Our target is an FHA domain-containing protein from Apatococcus, and the sequence we have may be just one domain of it. The site is a patch of strands and neighbouring loops, and the binder is a nanobody, numbered sequentially along its chain.

Here is the target: MVQCQEPKKTRVADSLVLEVLEGPCAGASLSKNSHWLPIGRTARSKFQIKDPSISEQHAELCWTGCNWELQDLDSTCGTYVNGARLTARVTFNLKDGDLIRFGADTVAKAEIVPIPTELVTVEQYLQAECCRLVQQLKGSAELHASQLRKKWSQERSQIVNS

And here is the starting nanobody: QVQLVESGGGVVQTGDSLMLSCTVSGHTDGINIMGWFRQTPRKQREFVAAIRLIGDKIIYGNSVKGRFTVSRDNAKNMVYLRMNSLKPEDTAVYFCAVNVGDFGRYYDAESYNYWGQGTQVTVSS

This is the structural model for those sequences.
């Protein structure tokens, strides 16, 4: 007997889990089946972390179609990935195993579990590949813009000092 | 709304193996972590092992690491605890438990929303 199923969804995200390693919530596992995951101290956030050093609207995770991006929402104590402070409101491409510090005390490990290949249609695979190419192009453009801004700041500083 | 039934407990000798089963029924959509705890009359419940359903990540307590294994059968909503190289100090009532929702602490019994009634394991010296 063959079981028939409804057509597959057109958008599928890799599973994301935050494993809290340090802080008031150490030992906790946070997961949610959603493409948008606001992170904060209060229950209004889908990923609530009860740590006083975490802002009410601290950070957010967003599925781009092919990867998870993390963005600090101008938090009071900052968001750090692998020891480096994130620039507020600038997206960071999150990878499996990245260590994220939210605020002063909470350290979490991002664990990204890919969707099983047997559940991905050819169409979804091609859409994800296009998404990766767009993200690579965005990354290159952002790097180039950053280099131009640094060059401009150095030239401006030389003018002021002369 | 989740029911848990353990089975497989009994009396065994030091060095023996035993497998516990836990059948999970009811509203199982939202289970985050399936865990095993054990309790002796004079101590708090001790974390034994757990499996996080996303990615099938397995966590063991220090006293059982290397001797016990956890597995599950998703189609039958069952979780298993295979206990090898049993010692008298493994004597306890073993409880199956589940955490439901988006947040859970593996080691903390209070994070688990639903519990079985327990099964006795006795290891003779």
């Amino acid at each position: 007997m063959v079981q028939c199923q409804e057509p597959k969804k057109t958008r599928v995200a890799d599973s994301l889990v935050l494993e809290v390693l340090e802080g008031p919530c150490a030992g906790a596992s946070l997961s949610k089946n959603s493409h948008w995951l606001p992170i904060g101290r209060t229950a209004r956030s889908k990923f609530q972390i009860k740590d006083p050093s975490i802002s009410e609207q601290h950070a957010e995770l967003c599925w781009t179609g092919c990867n998870w991006e993390l963005q600090d929402l101008d938090s009071t104590c900052g968001t750090y990935v692998n020891g480096a402070r994130l620039t507020a409101r600038v997206t960071f491409n999150l990878k499996d195993g990245d260590l994220i510090r939210f605020g002063a005390d909470t350290v979490a490990k991002a664990e990204i579990v890919p969707i099983p290949t047997e559940l991905v249609t050819v169409e979804q695979y091609l859409q994800a590949e296009c998404c990766r190419l767009v993200q690579q192009l965005k990354g290159s453009a952002e790097l180039h813009a950053s280099q131009l801004r640094k060059k401009w700041s150095q030239e401006r500083s030389q003018i002021v000092n002369s | 709304q989740v029911q848990l039934v353990e089975s497989g407990g009994g009396v065994v000798q030091t060095g023996d193996s035993l497998m516990l089963s836990c059948t999970v029924s009811g509203h199982t959509d939202g289970i985050n972590i399936m865990g095993w705890f054990r309790q002796t009359p004079r101590k708090q419940r001790e974390f034994v092992a757990a499996i996080r359903l996303i990615g099938d990540k397995i966590i063991y307590g220090n006293s059982v690491k290397g001797r016990f294994t956890v597995s599950r059968d998703n189609a039958k909503n069952m979780v298993y605890l295979r206990m090898n190289s049993l010692k008298p100090e493994d004597t306890a009532v073993y409880f199956c438990a589940v955490n439901v929702g988006d947040f859970g602490r593996y080691y903390d019994a209070e994070s688990y929303n639903y519990w079985g009634q327990g099964t006795q394991v006795t290891v003779s010296s």

Every structure and outcome you will meet is a model's prediction, untested by experiment.

At the start, two binder loops share the work. In CDR2, R52 lies against target V17 and forms salt bridges with E19 and E111, I54 covers V17 and V113, and K57 pairs with E111. In CDR3, D102, G104 and Y106 make backbone hydrogen bonds to target S31, S29 and G27, respectively. D102 also pairs with target K32, F103 rests on A28 and L30, R105 reaches P24, C25 and A28, and Y106 hydrogen-bonds to E19. A script chooses swaps in the binder, and we compare each variant with the working design, the best one so far.

We begin with R52K/I54M, and predicted binding drops sharply. The model cannot place this variant reliably, so we have only the old contacts to reason from. Lysine keeps the charge of R52 but lacks the broad guanidinium group that spans target E19 and E111, and methionine is floppier than the isoleucine on V17 and V113. Either could matter.

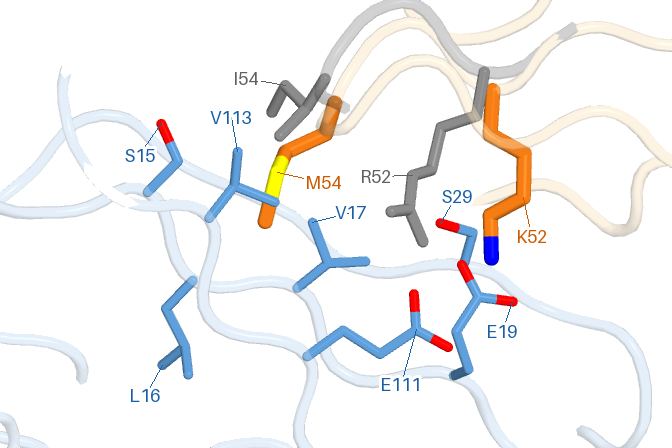
R52K/I54M overlaid on the earlier pose near target V17, E19, E111 and V113, with old side chains gray, new ones orange and target residues blue. Dashes in these pictures mark polar contacts in a single prediction; only those that persist from model to model count as bonds in the text.

For N32W/G55P/D102S, the computed verdict is much worse, again with no dependable pose. Binder N32, in CDR1, only grazes target S29 and S31, and G55 grazes V113. Tryptophan adds bulk, proline restricts the CDR2 backbone, and serine gives up the salt bridge to target K32. We cannot separate these effects.

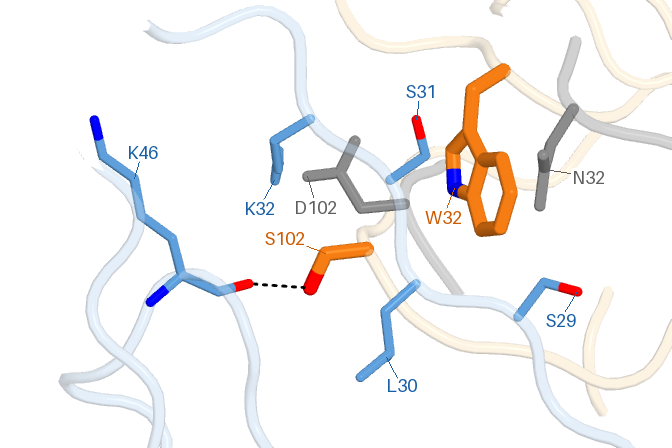
D102S and N32W beside target S29, S31, K32 and K46.

The predicted effect of N32Y/F103L/G104H is a large reduction. The binding geometry becomes uncertain. Leucine removes the aromatic ring that lay on target A28 and L30, while histidine adds a side chain where the binder's backbone meets S29, and tyrosine enlarges position 32.

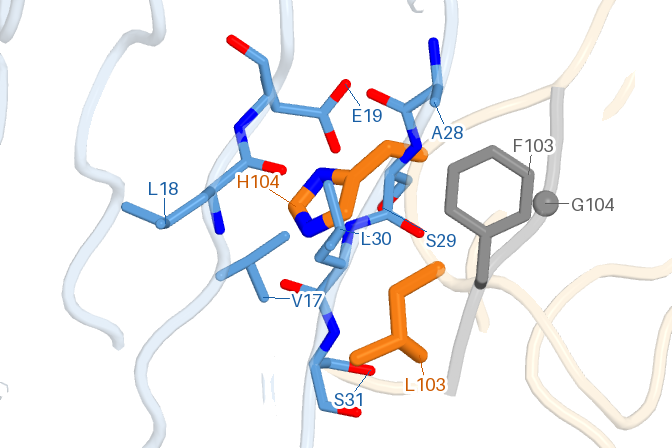
G104H and F103L overlaid on the earlier pose near target A28, S29 and L30.

R52N/G104A comes out as a major predicted setback. No clear pose emerges. Asparagine is short and neutral, so it cannot reproduce the salt bridges to target E19 and E111. That is a plausible cause, although the alanine beside target S29 arrives with it.

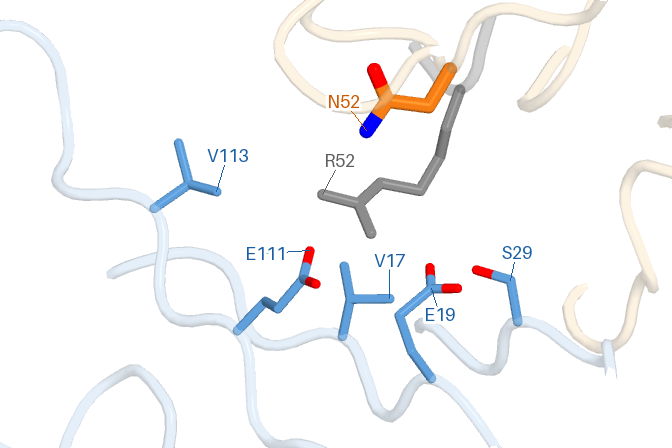
R52N overlaid on the earlier pose near target V17, E19 and E111.

With K57H/D102I, expected binding falls a long way, and the model finds no convincing placement. Each swap removes a charged partner, one for target E111 and the other for target K32. Histidine is mostly neutral, and isoleucine offers nothing polar in return.

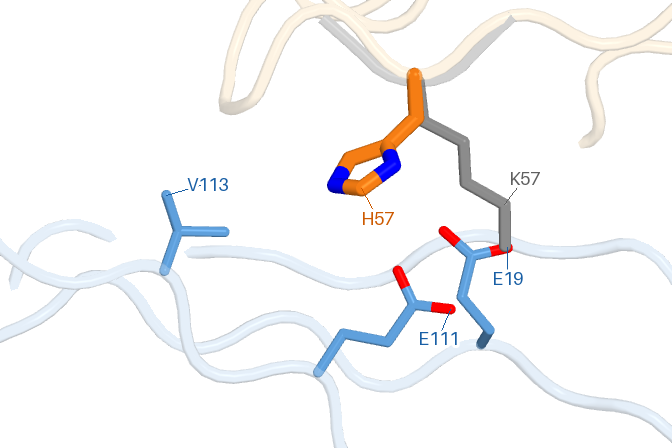
K57H overlaid on the earlier pose near target E19, E111 and V113.

The modelled verdict on N32Y/A109P is greatly improved. Where asparagine hardly reached the target, Y32 lies against S29 and S31 and hydrogen-bonds to S29. Binder R105 loses its bond to the target's P24 backbone and bonds to that of A26. Position 109 makes no lasting contact before or after, though proline might stiffen CDR3. The tyrosine is the visible gain, but it also appeared in N32Y/F103L/G104H, so context matters. We carry both swaps into the working design.

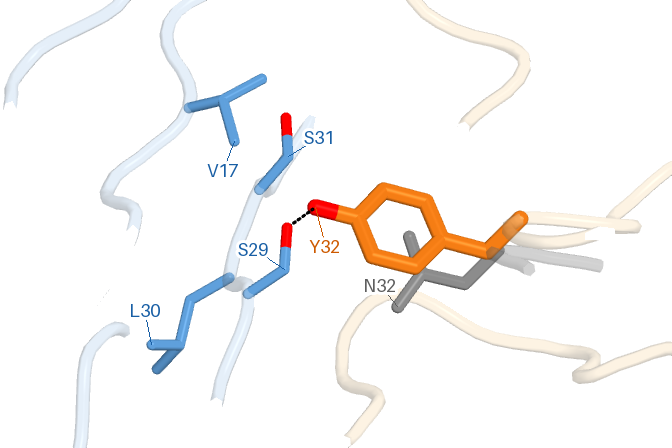
N32Y beside target S29, L30 and S31.

Judged against that design, R52F/K57R/R105L brings a large predicted reduction. We get no trustworthy pose. Phenylalanine puts an uncharged ring beside target E19 and E111, which arginine at 57 may be unable to make up for. Leucine also shortens the side chain that lay along target C25 and A28.

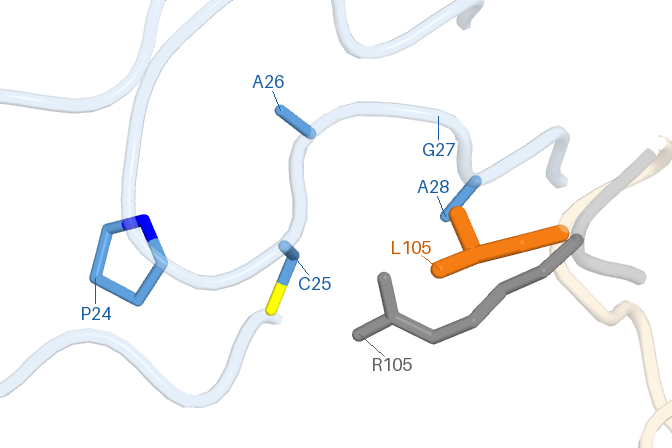
R105L overlaid on the earlier pose along target P24 to A28.

Y32W/R52F/Y106L amounts to a severe computed setback, with the placement unresolved. Besides losing the charge of R52, this variant removes the tyrosine hydroxyls at 32 and 106, from residues that were hydrogen-bonding to target S29 and, for Y106, E19. Too much changes to blame a single swap.

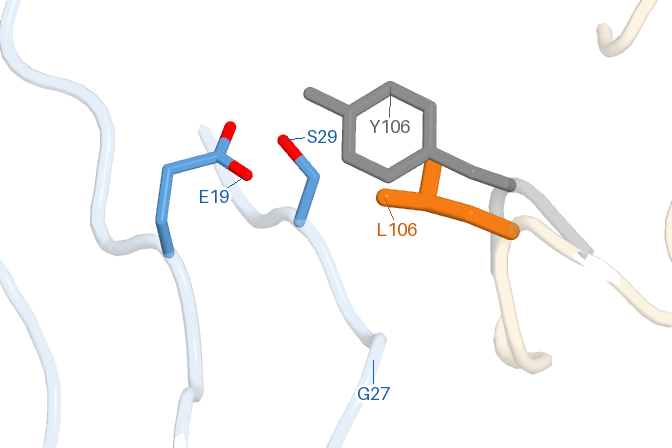
Y106L overlaid on the earlier pose near target E19, G27 and S29.

Given R105H/Y106F, predicted binding drops steeply. The swaps look modest, yet the model settles on no pose. Histidine lacks arginine's reach and dependable charge along target C25 to A28, and phenylalanine keeps the ring beside E19 and S29 without its hydroxyl. Which matters more remains open.

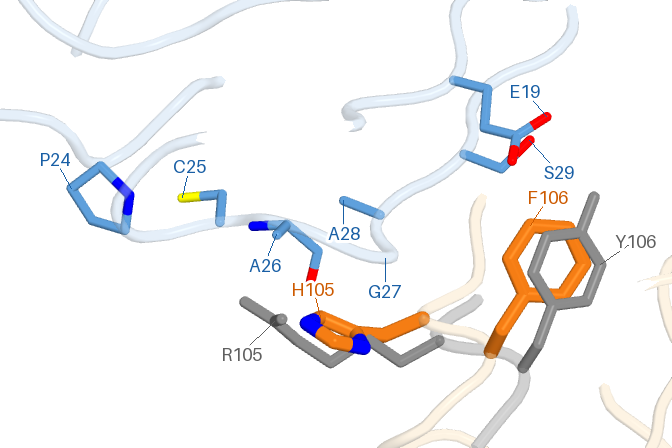
R105H and Y106F near target E19, S29 and the stretch from P24 to A28.

For R52A/Y106R, the predicted verdict is far worse. You might imagine the new arginine taking over at target E19, but no reliable pose supports that. Alanine, meanwhile, strips away the side chain that met V17, E19 and E111. Every replacement of R52 so far has fared badly, though always in company.

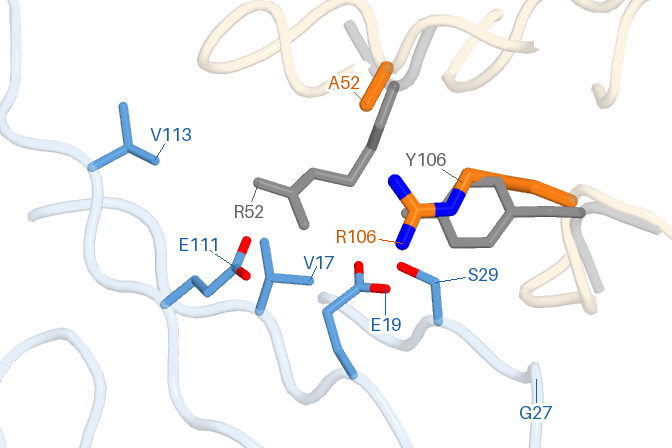
Y106R and R52A overlaid on the earlier pose near target V17, E19, S29 and E111.

The computed effect of F103I/G104R is a reduction, and here we can see what moves. I103 leaves target A28 and L30 and takes over the backbone bond to S29, while R104 bonds to A28 instead. Binder D102 loses its backbone bond to S31, and Y106 its bond to E19. New contacts with target P24 and G27 apparently do not compensate. The loop seems to have slipped along the strand, perhaps for want of the phenylalanine anchor.

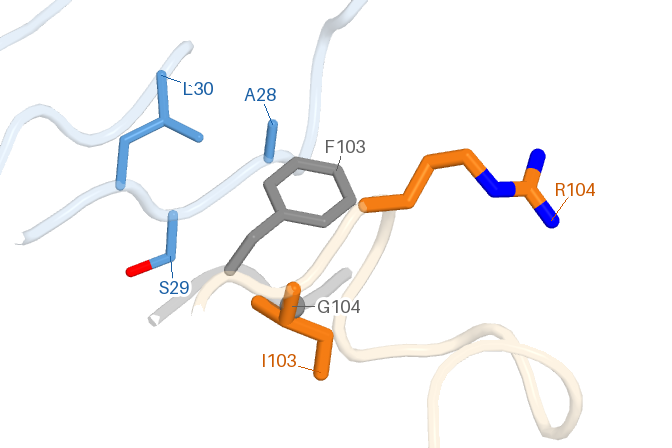
F103I and G104R beside target A28, S29 and L30.

D102S/G104Y/Y107G gives a predicted improvement. S102 gives up the salt bridge to target K32 but keeps the backbone bond to S31, touches F47 and hydrogen-bonds to the K46 backbone. Y104 preserves the backbone bond to S29, lays its ring over S29 and S31, and hydrogen-bonds to S31. So position 104 does have room for a large side chain.

Binder Y32 shifts from target S29 toward K32 and the N33 backbone, I54 picks up S15, and K57 loses its close contact with E111. Position 107 has no persistent contact either way. Broader coverage may explain the gain, and all three swaps join the working design.

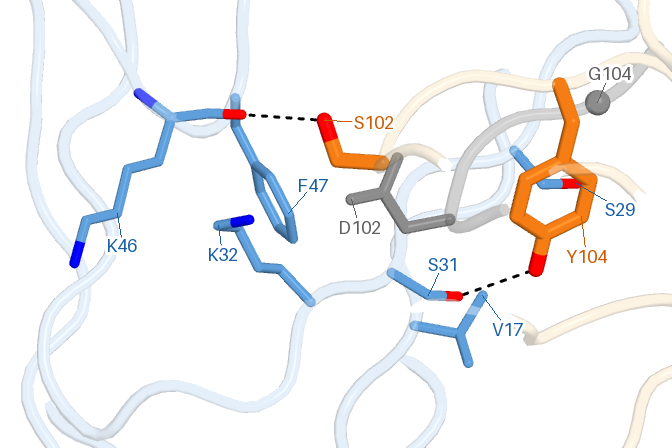
D102S and G104Y beside target S29, S31, K32, K46 and F47.

With Y32N/S102D/G107R, modelled binding drops. D102 recovers its salt bridge to target K32 but lacks serine's contacts with K46 and F47. N32 hydrogen-bonds to S31, yet no longer reaches K32 or N33, and binder Y104 stops resting on S31. R107 stays clear of the target. Evidently the salt bridge is not enough to offset the other changes.

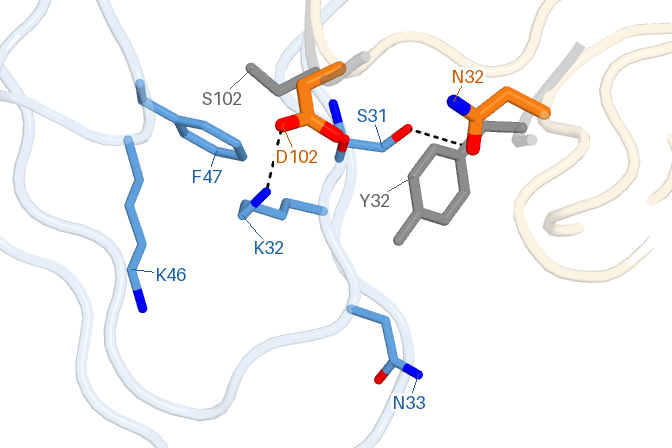
S102D and Y32N beside target S31, K32, N33, K46 and F47.

The predicted verdict on Y32F/R105K is steady. F32 loses the bond to the target's N33 backbone but lies against S31, K32 and N33. K105 loses the bond to A26 but rests on G27 and A28, and binder K57 loses a salt bridge it had been making with E19. This suggests that a ring at 32 and a long, positive side chain at 105 matter more than those hydrogen bonds. The working design stays as it is.

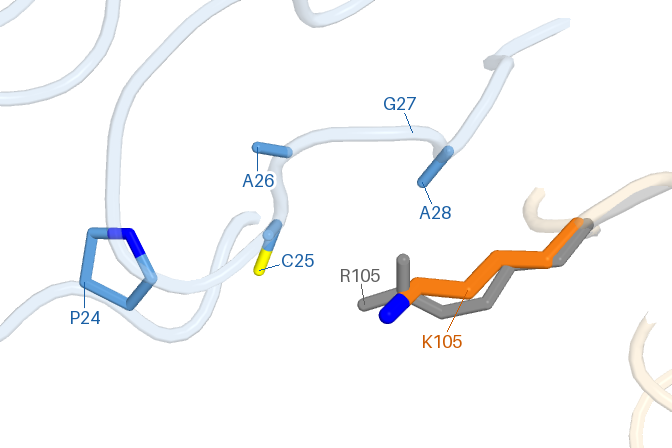
R105K along target P24 to A28.

The expected effect of G101S/Y106M is an improvement. G101 only brushed target S31, and S101 makes no lasting contact. Neither does M106, so the tyrosine's hydrogen bonds to E19 and S29 disappear. Binder R105 gains contact with G27, while S102 loses F47. These contacts do not explain the gain, but they show that the bonds from Y106 are dispensable in this setting. We keep both swaps.

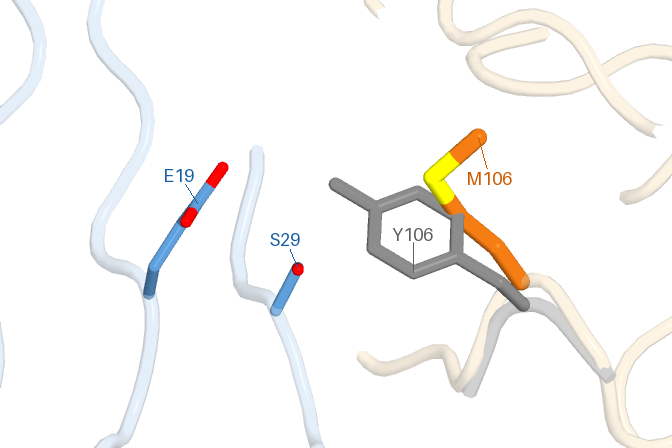
Y106M near target E19 and S29.

That gives us the best design overall, carrying N32Y/G101S/D102S/G104Y/Y106M/Y107G/A109P, with a confidently modelled interface and far better predicted binding than the start.

Here is its sequence: QVQLVESGGGVVQTGDSLMLSCTVSGHTDGIYIMGWFRQTPRKQREFVAAIRLIGDKIIYGNSVKGRFTVSRDNAKNMVYLRMNSLKPEDTAVYFCAVNVSSFYRMGDPESYNYWGQGTQVTVSS

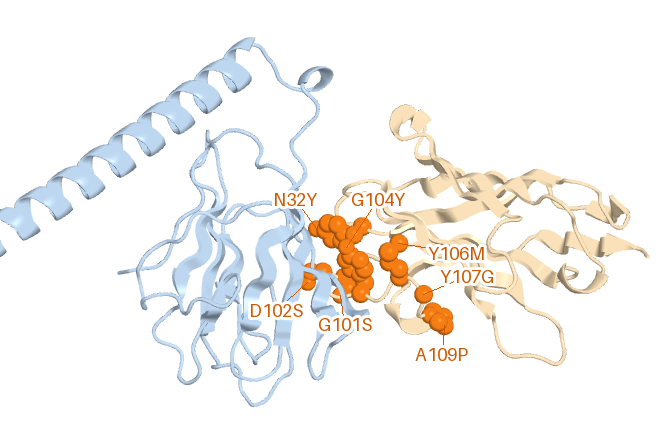
The whole final complex, with the target pale blue, the binder pale orange and side chains that differ from the start as orange spheres.

So what does this target want? At its acidic patch, E19 and E111, the predictions favor keeping binder R52, with K57 alongside and hydrophobic I54 over S15, V17 and V113. Along target S29 to S31, they favor a CDR3 that holds its backbone pairing, with small, polar S102 reaching K46, aromatic F103 on C25, A28 and L30, and Y104 across S29 and S31. They also favor tyrosine or phenylalanine at binder position 32, and arginine or lysine at 105. Position 106 can do without a direct contact, although only methionine appeared as a replacement in an improved variant.

The predictions argue against replacing R52 or F103, putting tryptophan at 32, shortening the side chain at 105, or shifting the backbone pairing. Because every variant combined swaps, treat these as preferences inferred from combinations, with no single swap's effect isolated.